The target is a DUF4398 domain-containing protein, and the sequence used here may be just one domain of it. The binding site runs along a helical face and into an adjoining loop, mixing exposed hydrophobic side chains, small alanines and charged residues.

Target sequence: MNTLTAKKSIQKACSLKFAALALGSALILTGCAGDPPSEQMAVTQSAVNEAVSGGGNQYAPLETKSAQDKWTQAQTALNEKNYEKAKQLAEQAEWDARLATRKTQAAKADAALQDAQKSIQQIREEGMINGELQQKQNQRQQ

The starting design is an 84-residue minibinder with two main helices: YRDRRKKDMREEYRRMMRKYEKLQAQLRTMAKTMRNNSNSSKGKKGKKKLIKLLIILILSKMILKKQMQETQEIMRPLRPRERA

Folding the sequences together gives this model.
């Protein structure tokens, strides 16, 4: 008696209407609360990891933080078996992470450009200073 | 949400394109400067510094071009999983 009662109680909490049918995969095929979004979760994890490892916390902190927060919320929803919410949050986290990566790489390119311009200007200023010293030495000899 | 992110991606693509154009212009300027100085005695140390800067800028340009191409792929309207 306890085995049958426990079986009914477990299924009652989640999918009472479907316990009467031998649907097997049918709940999964209906697609809503029945199947975990494992592909979206994997894609999002990869995108968030890329954003963080690429330096997103330094170069795109708002988008990286938003992606991490939504990724955490998606994992929480997944653990609660709220698969629709988990998928929506994971999709949002993916988009924020991809934006963070693009901003990060653009900022790195801009930093490299600024460093080159600064070094070129420093080289030009050193050349102007040396030229002045040589001109003063020539005036002394005259 | 997705439409807002696509708008943000278009804006970021435009920023990357402007940075790419600046990188190309700086590379042309450095290439002219290095050609003009090839016959002048500026010193081996200064020439090595310019070569290092040129390599860094070329690498930065290649990385940025890759990011722009990937952004265009993300913004394509017909992906099965997006149903756009």
């Amino acid at each position: 008696m306890n085995t049958l009662t426990a079986k009914k109680s477990i299924q009652k909490a989640c999918s009472l209407k479907f316990a009467a049918l031998a649907l097997g995969s049918a709940l999964i095929l209906t697609g809503c609360a029945g199947d975990p979004p494992s592909e979206q979760m994997a894609v999002t994890q990869s995108a968030v990891n890329e954003a963080v490892s690429g330096g997103g916390n330094q170069y795109a902190p708002l988008e990286t933080k938003s992606a991490q927060d939504k990724w955490t919320q998606a994992q929480t929803a997944l653990n609660e078996k709220n698969y629709e919410k988990a998928k929506q949050l994971a999709e949002q986290a993916e988009w924020d992470a991809r934006l963070a990566t693009r901003k990060t790489q653009a900022a790195k390119a801009d930093a490299a450009l600024q460093d080159a311009q600064k070094s070129i200007q420093q080289i030009r200023e050193e050349g102007m200073i040396n030229g002045e010293l040589q001109q003063k030495q020539n005036q002394r000899q005259q | 949400y997705r439409d807002r992110r696509k708008k943000d991606m278009r804006e970021e693509y435009r920023r990357m394109m402007r940075k790419y154009e600046k990188l190309q212009a700086q590379l042309r300027t450095m290439a002219k400067t290095m050609r003009n100085n090839s016959n002048s005695s500026k010193g081996k140390k200064g020439k090595k510094k310019l070569i290092k800067l040129l390599i860094i800028l070329i690498l930065s340009k290649m990385i940025l071009k890759k990011q722009m191409q990937e952004t265009q792929e993300i913004m394509r309207p017909l992906r099965p999983r997006e149903r756009a």

Each variant is made from the best design so far and compared with it. No laboratory measurements back the structures or binding outcomes described here; all are predictions. Mutations are always in the binder, and target residues are identified as such.

## Positions 30 and 71

What happens with p.Met30Trp and p.Thr71Glu? Met30, in the first helix, rests on target Ile120, while Thr71, in the second, hydrogen-bonds to target Arg102.

The variant ranks worse. It cannot be placed reliably on the target, so neither the bulky ring nor the new charge can be singled out.

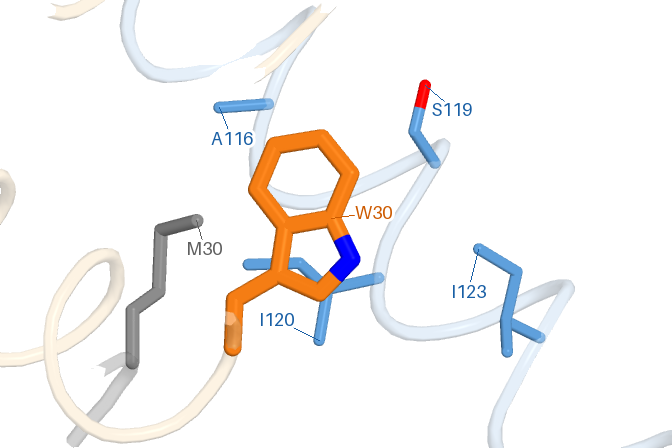
The p.Met30Trp site, with the old side chain gray, the new one orange and target residues, including Ile120 and Ile123, blue. In every panel, a dashed line is a polar contact in that particular model; the description keeps to bonds found in a majority of the models.

## Two polar replacements

Can p.Met30Asp and p.Leu53Ser stand in for two hydrophobic residues? Met30 touches target Ile120, and Leu53, on the second helix, covers target Ala116 and Ser119.

This is expected to be a weaker binder. Its pose is uncertain, but short polar side chains plausibly make poor cover for a largely nonpolar patch.

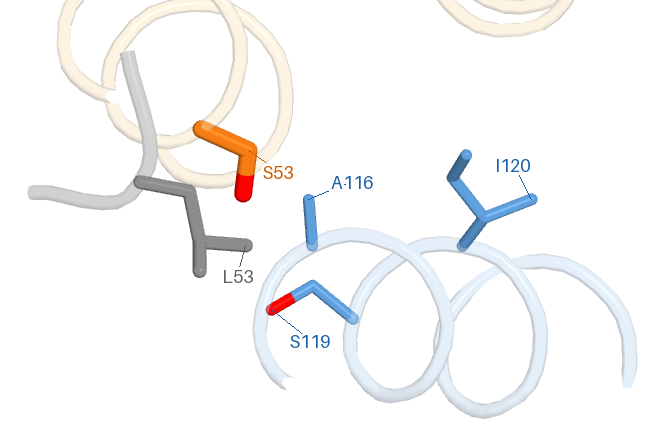
The p.Leu53Ser mutation beside target Ala116, Ser119 and Ile120.

## Along the first helix

How do p.Arg5Met, p.Met9Gln and p.Leu23Gln fare together? Arg5 touches target Trp95 and forms a salt bridge with target Asp96. Met9 sits among target Trp95, Arg98, Leu99 and Arg102, and Leu23 meets target Leu113.

The combination is predicted to be deleterious, and no dependable pose emerges. Putting polar amides at two hydrophobic contacts may contribute.

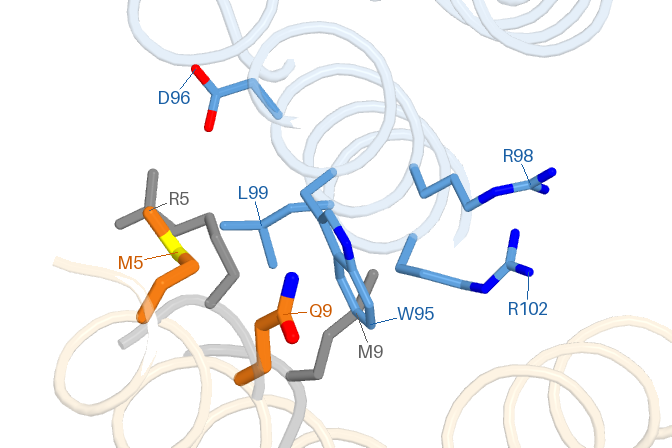
The p.Met9Gln and p.Arg5Met mutations, overlaid on the earlier pose, near target Trp95, Asp96 and Leu99.

## Three charged positions

What about p.Arg5Ala, p.Arg15Lys and p.Glu70Gln? Arg5 pairs with target Asp96 and Glu70 with target Arg102, while Arg15 lies near the like charge of target Lys103.

The result is inferior by the score. Two charges that formed salt bridges are gone, but without a trustworthy pose the cause remains open.

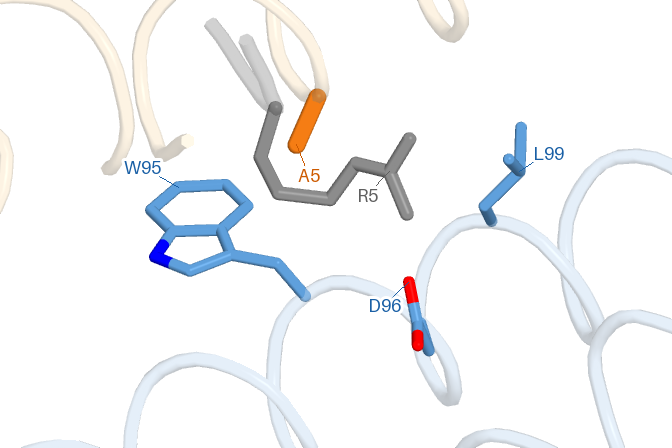
The p.Arg5Ala mutation with target Trp95, Asp96 and Leu99.

## Positions 26 and 49

How does the design respond to p.Gln26Glu and p.Lys49Tyr? Gln26 lies against target Leu113, and Lys49, on the other helix, against target Ile123.

The pair is predicted to diminish binding. The modelled placement is too doubtful to show what either new side chain does.

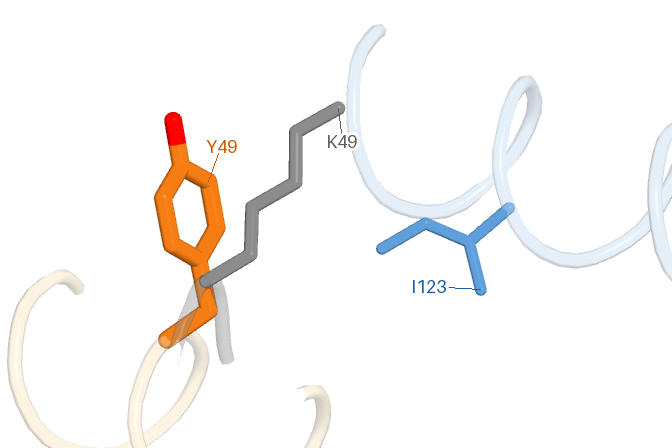
The p.Lys49Tyr mutation, overlaid on the earlier pose, beside target Ile123.

## A ring and a shorter acid

What follows from p.Arg5Tyr and p.Glu12Asp? Arg5 contacts target Trp95 and Asp96, and Glu12 reaches target Leu99 and Lys103.

This variant ranks worse, leaving the starting design in place. Aspartate has less reach than glutamate, though there is no reliable pose to show whether that matters.

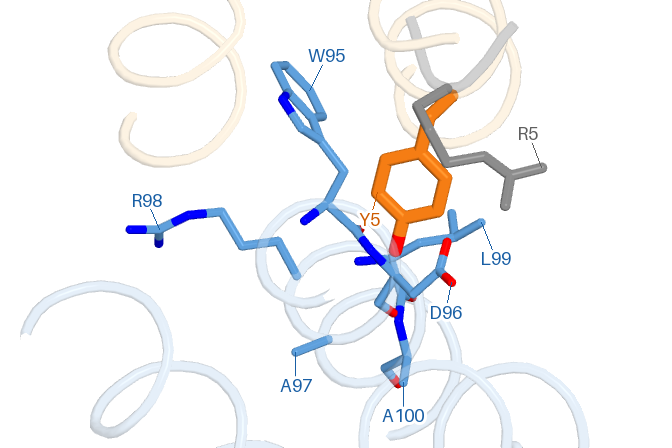
The p.Arg5Tyr mutation, overlaid on the earlier pose, near target Trp95, Asp96 and Leu99.

## Positions 2, 8 and 9

What do p.Arg2Phe, p.Asp8Glu and p.Met9Phe do at the start of the first helix? Arg2 touches target Trp95, Asp8 touches target Leu99, and Met9 contacts both, plus target Arg98 and Arg102.

The variant is expected to be a far stronger binder and becomes the best design so far. In a shifted pose, Phe2 covers target Trp95, Asp96 and Leu99, while Phe9 meets target Leu99, Arg102, Lys103 and Ala106. Glu8 makes no lasting contact. The rings probably suit this surface because even arginine and lysine offer nonpolar stems to lean on, but no single mutation can take the credit.

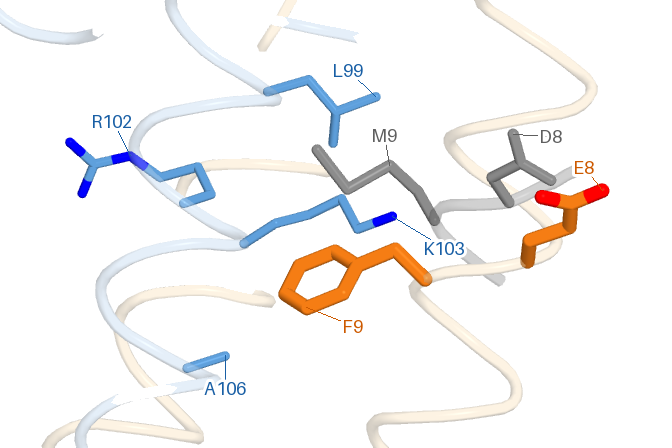
The p.Met9Phe and p.Asp8Glu mutations near target Leu99, Arg102 and Lys103, with the old binder overlaid on the new pose.

## Positions 2 and 5

Where do p.Phe2Tyr and p.Arg5Met lead? Phe2 lies across target Trp95, Asp96 and Leu99, and Arg5 now touches target Leu62 and Glu63.

The design ranks far worse. The pose moves, with Tyr2 keeping target Trp95 and hydrogen-bonding to target Glu91, and Met5 settling on target Trp95 and Leu99. The pair may favor a less suitable alignment, which a new hydrogen bond need not offset.

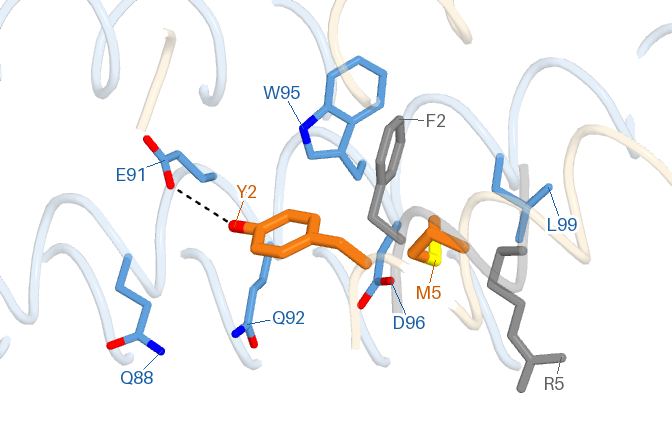
The p.Arg5Met and p.Phe2Tyr mutations near target Glu91, Trp95 and Leu99, with the old binder overlaid on the new pose.

## Exchanging hydrophobic shapes

Do p.Leu27Ile and p.Met30Leu make a difference? Both original residues touch target Ile120, and Met30 also reaches target Ile123 and Arg124.

Together they are predicted to be deleterious. The pose shifts, Ile27 has no stable contact, and Leu30 retains only target Ile120. Shape likely matters here: isoleucine branches closer to the backbone than leucine, and leucine lacks methionine's flexible reach.

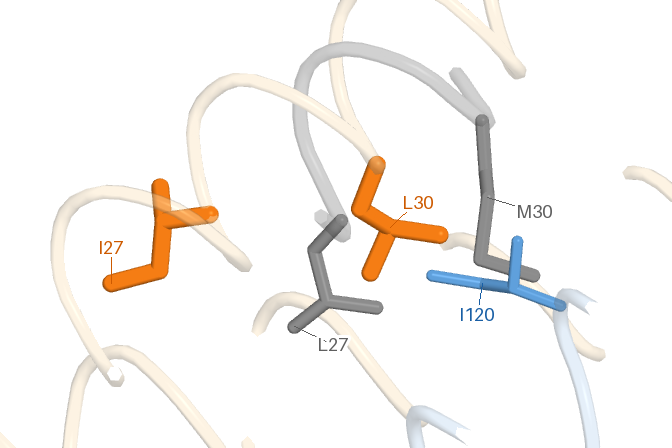
The p.Met30Leu and p.Leu27Ile mutations near target Ile120, with the old binder overlaid on the new pose.

## Larger residues in the second helix

What is the effect of p.Gly46Arg and p.Leu64Phe? Gly46 has no consistent partner, while Leu64 sits on target Ala106.

A much weaker binder is expected. Arg46 only grazes target Ile123, Glu126, Gly127 and Asn130, and Phe64 stays on target Ala106. Farther away, binder Phe2 loses target Leu99. These contacts do not readily explain so large a drop.

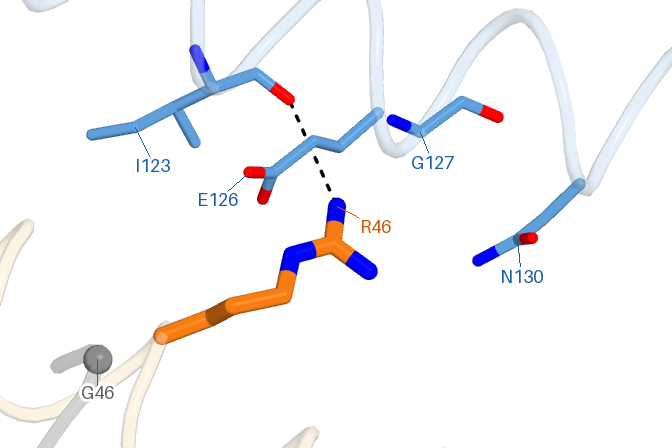
The p.Gly46Arg mutation with target Ile123, Glu126, Gly127 and Asn130.

## Acids at 74 and 77

How do p.Ile74Asp and p.Pro77Glu play out near the end of the second helix? Ile74 contacts target Trp95, Arg98 and Leu99, and Pro77 has no regular contact.

They are predicted to boost binding, and both are carried forward. The pose shifts, and both acids rest against target Trp95 and form salt bridges with target Arg98. Asp74 also pairs with target Arg102. Matching these positive charges is a likely benefit, and removing a proline may also help the helix.

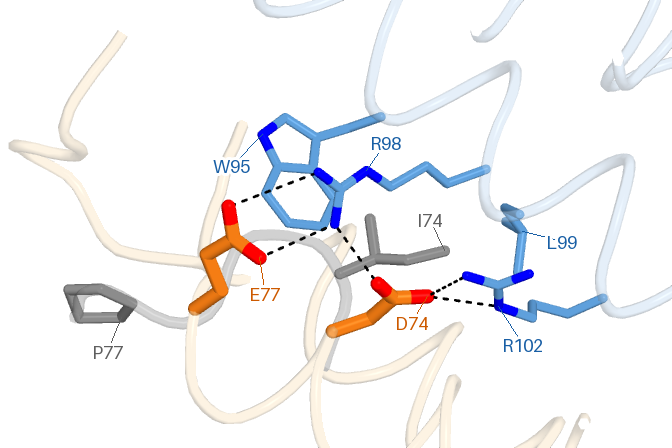
The p.Ile74Asp and p.Pro77Glu mutations with target Trp95, Arg98 and Arg102.

## Positions 22 and 39

What comes of p.Lys22Val and p.Asn39Thr? Lys22 brushes target Leu113, and Asn39, in the loop between the helices, has no settled partner.

The change is predicted to be neutral and is not kept. Val22 sits more fully against target Leu113, while Thr39 stays uninvolved. Other binder residues already cover that leucine, so perhaps little is left to gain.

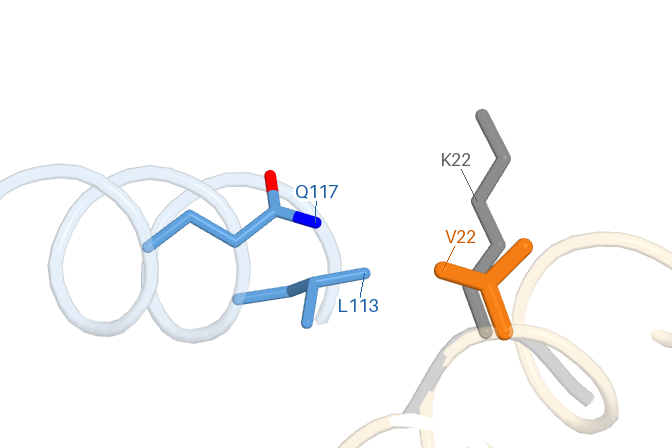
The p.Lys22Val mutation near target Leu113 and Gln117.

## Positions 77 and 82

How does the design take p.Glu77Arg and p.Glu82Pro? Glu77 touches target Trp95 and pairs with target Arg98, while Glu82, in the tail, skims target Glu91.

The variant is inferior by the score. Arg77 still meets target Trp95 but brings a positive charge close to target Arg98, and Pro82 has no lasting contact. Trading attraction for repulsion is the likely cost.

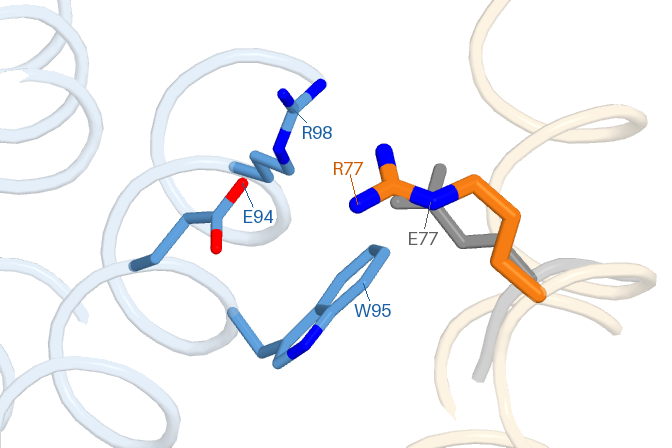
The p.Glu77Arg mutation with target Glu94, Trp95 and Arg98.

## Positions 23 and 82

What do p.Leu23Tyr and p.Glu82Leu bring? Leu23 rests on target Leu113, and Glu82 lightly touches target Glu91.

Predicted binding diminishes. Tyr23 keeps target Leu113, touches target Ala109 and hydrogen-bonds to its backbone, while Leu82 finds no stable partner. The added contacts leave the decline unexplained.

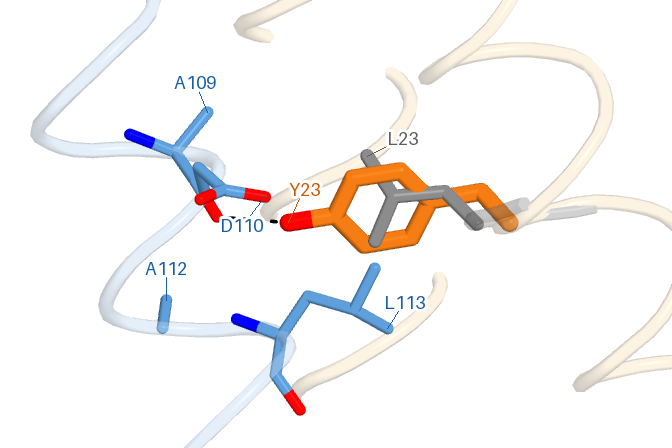
The p.Leu23Tyr mutation beside target Ala109 and Leu113.

## Alanine and glutamine at 74 and 77

What happens with p.Asp74Ala and p.Glu77Gln? Both acids touch target Trp95 and pair with target Arg98, and Asp74 also bridges to target Arg102.

This design ranks far worse. Both replacements still touch target Trp95, and Gln77 hydrogen-bonds to target Arg98, but their salt bridges are gone. Together with the charge reversal at 77, this suggests that negative charge is what suits the patch.

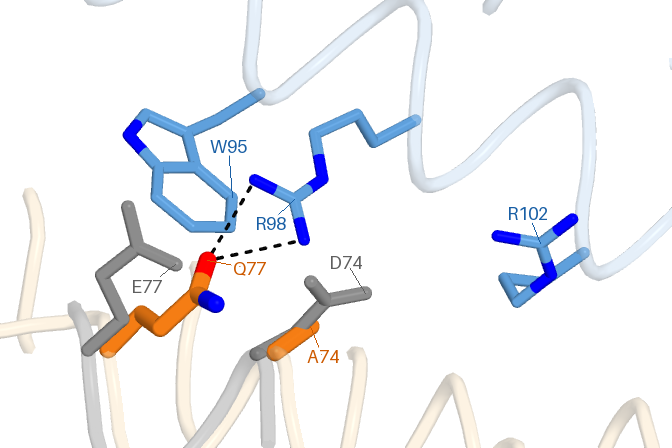
The p.Asp74Ala and p.Glu77Gln mutations with target Trp95, Arg98 and Arg102.

## Positions 39 and 70

How do p.Asn39Arg and p.Glu70Leu fare? Loop residue Asn39 makes no regular contact, while Glu70 lies against target Arg102 and forms a salt bridge with it.

The variant is superior by the score and becomes the best design so far. Leu70 keeps the packing without the charge, and Arg39 has no consistent partner. With binder Asp74 already pairing with target Arg102, a nonpolar neighbor for the arginine's stem may be more useful than another acid. An indirect effect of Arg39 is also possible.

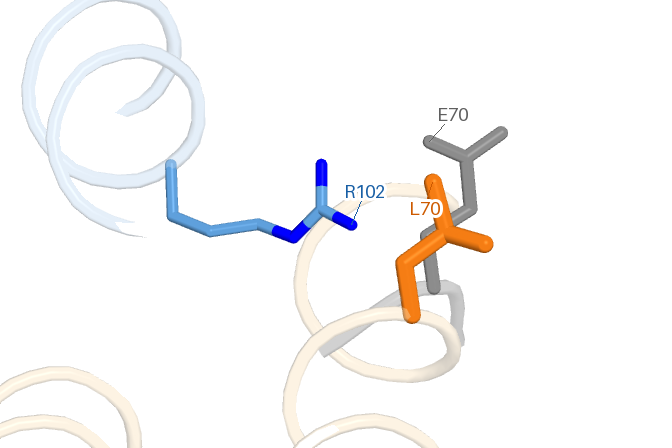
The p.Glu70Leu mutation beside target Arg102.

## Positions 5 and 19

What about p.Arg5Asn and p.Lys19Leu? Arg5 now pairs with target Asp96 but sits near the like charge of target Lys70. Lys19 lies on target Ala106 and Asp110.

The pair is predicted to be beneficial, and both are kept. Asn5 only brushes target Trp95 and Asp96, while Leu19 adds target Ala109 to the lysine's contacts. Elsewhere, binder Asn37 gains a hydrogen bond to the backbone of target Asn130. Better cover for the alanines and relief of repulsion could each contribute.

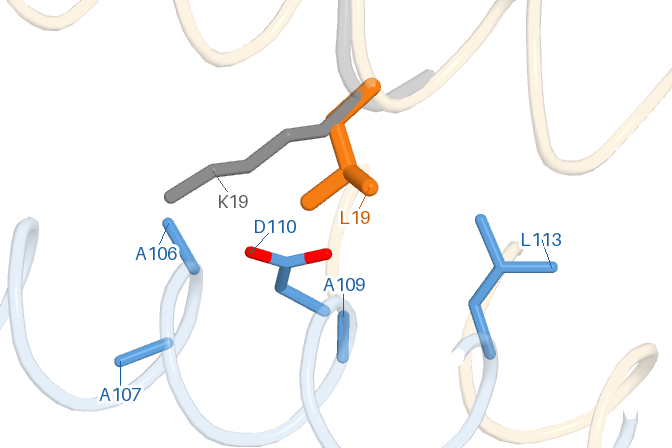
The p.Lys19Leu mutation with target Ala106, Ala109 and Asp110.

## Beside the target's loop

What changes with p.Asn37Ala and p.Gly46Arg? Asn37 touches target Ile129 and bonds to the backbone of target Asn130. Gly46 grazes target Ile123, Met128 and Ile129.

The variant ranks about the same and is set aside. Ala37 loses those contacts, while Arg46 lies against target Ile123 and Met128 and forms a salt bridge with target Glu132. Gains and losses may cancel.

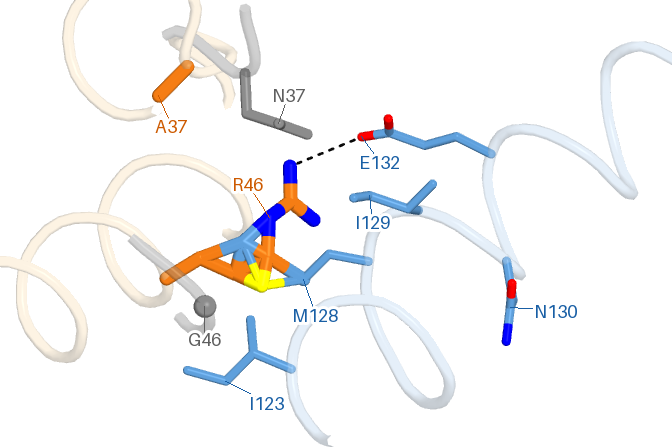
The p.Gly46Arg and p.Asn37Ala mutations near target Met128, Asn130 and Glu132.

## Two glutamines become acids

How do p.Gln26Asp and p.Gln67Glu affect the interface? Gln26 touches target Leu113 and hydrogen-bonds to target Gln117. Gln67 touches target Gln105 and hydrogen-bonds to target Arg102.

This is expected to be a far weaker binder. Asp26 keeps target Leu113 but loses the hydrogen bond, while Glu67 keeps target Gln105 and forms a salt bridge with target Arg102. Binder Asn37 also loses its bond to the target's backbone. A short acid beside a leucine may be costly to shield from water, and another acid at an already paired arginine may add little.

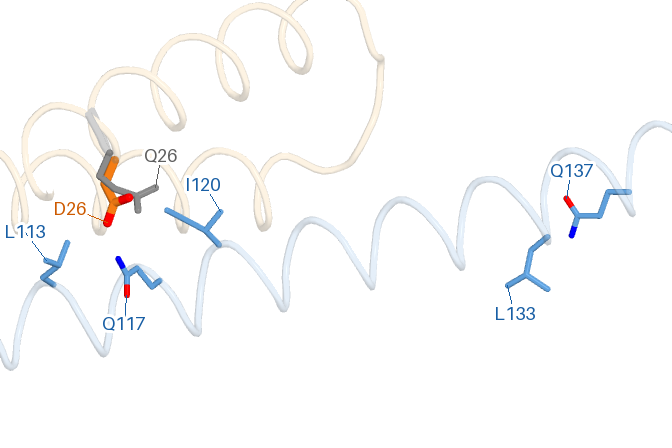
The p.Gln26Asp mutation near target Leu113 and Gln117.

## What the predictions favor

The best design overall is the one reached with p.Arg5Asn and p.Lys19Leu: YFDRNKKEFREEYRRMMRLYEKLQAQLRTMAKTMRNNSRSSKGKKGKKKLIKLLIILILSKMILKKQMQLTQEDMRELRPRERA

It also carries p.Arg2Phe, p.Asp8Glu, p.Met9Phe, p.Asn39Arg, p.Glu70Leu, p.Ile74Asp and p.Pro77Glu. It ranks far better than the start, and its interface is predicted with confidence.

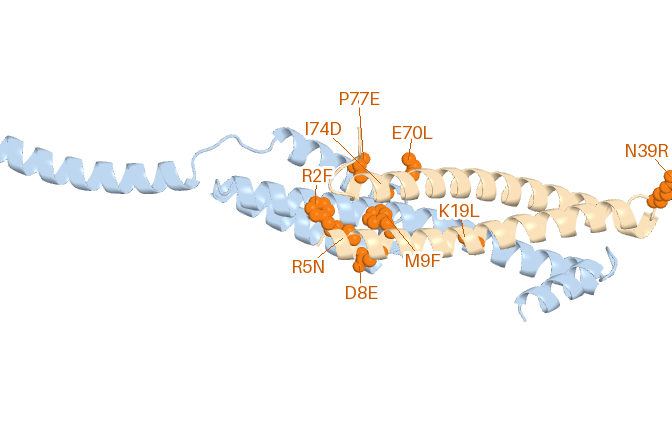
The whole final complex, with the target pale blue, the binder pale orange and side chains that differ from the start as orange spheres.

Because mutations come in groups, preferences at single positions are inferences. The clearest is for acids at binder positions 74 and 77, facing target Arg98 and Arg102. Around them, the predictions favor nonpolar packing from Leu70 and from Phe9, which ends up against target Trp95, Arg98 and Leu99. Phe2 arrives with a large predicted gain but is not among the final contacts.

Along the target's stretch from Ala106 to Ile123, the favored binder offers leucines at 19, 23, 53 and 64, the untested Leu50 and Leu57, and a flexible Met30. Its neutral amides Gln26, Gln67 and Asn37 supply hydrogen bonds.

The predictions argue against neutralizing the acidic pair or reversing the charge at 77, against acids at 26, against short polar residues at 30 and 53, and against large rings at 23, 30 and 64. Overall, they favor a binder that pairs charges selectively with the target's arginines and covers the rest of the helical face with well-fitted hydrophobic side chains.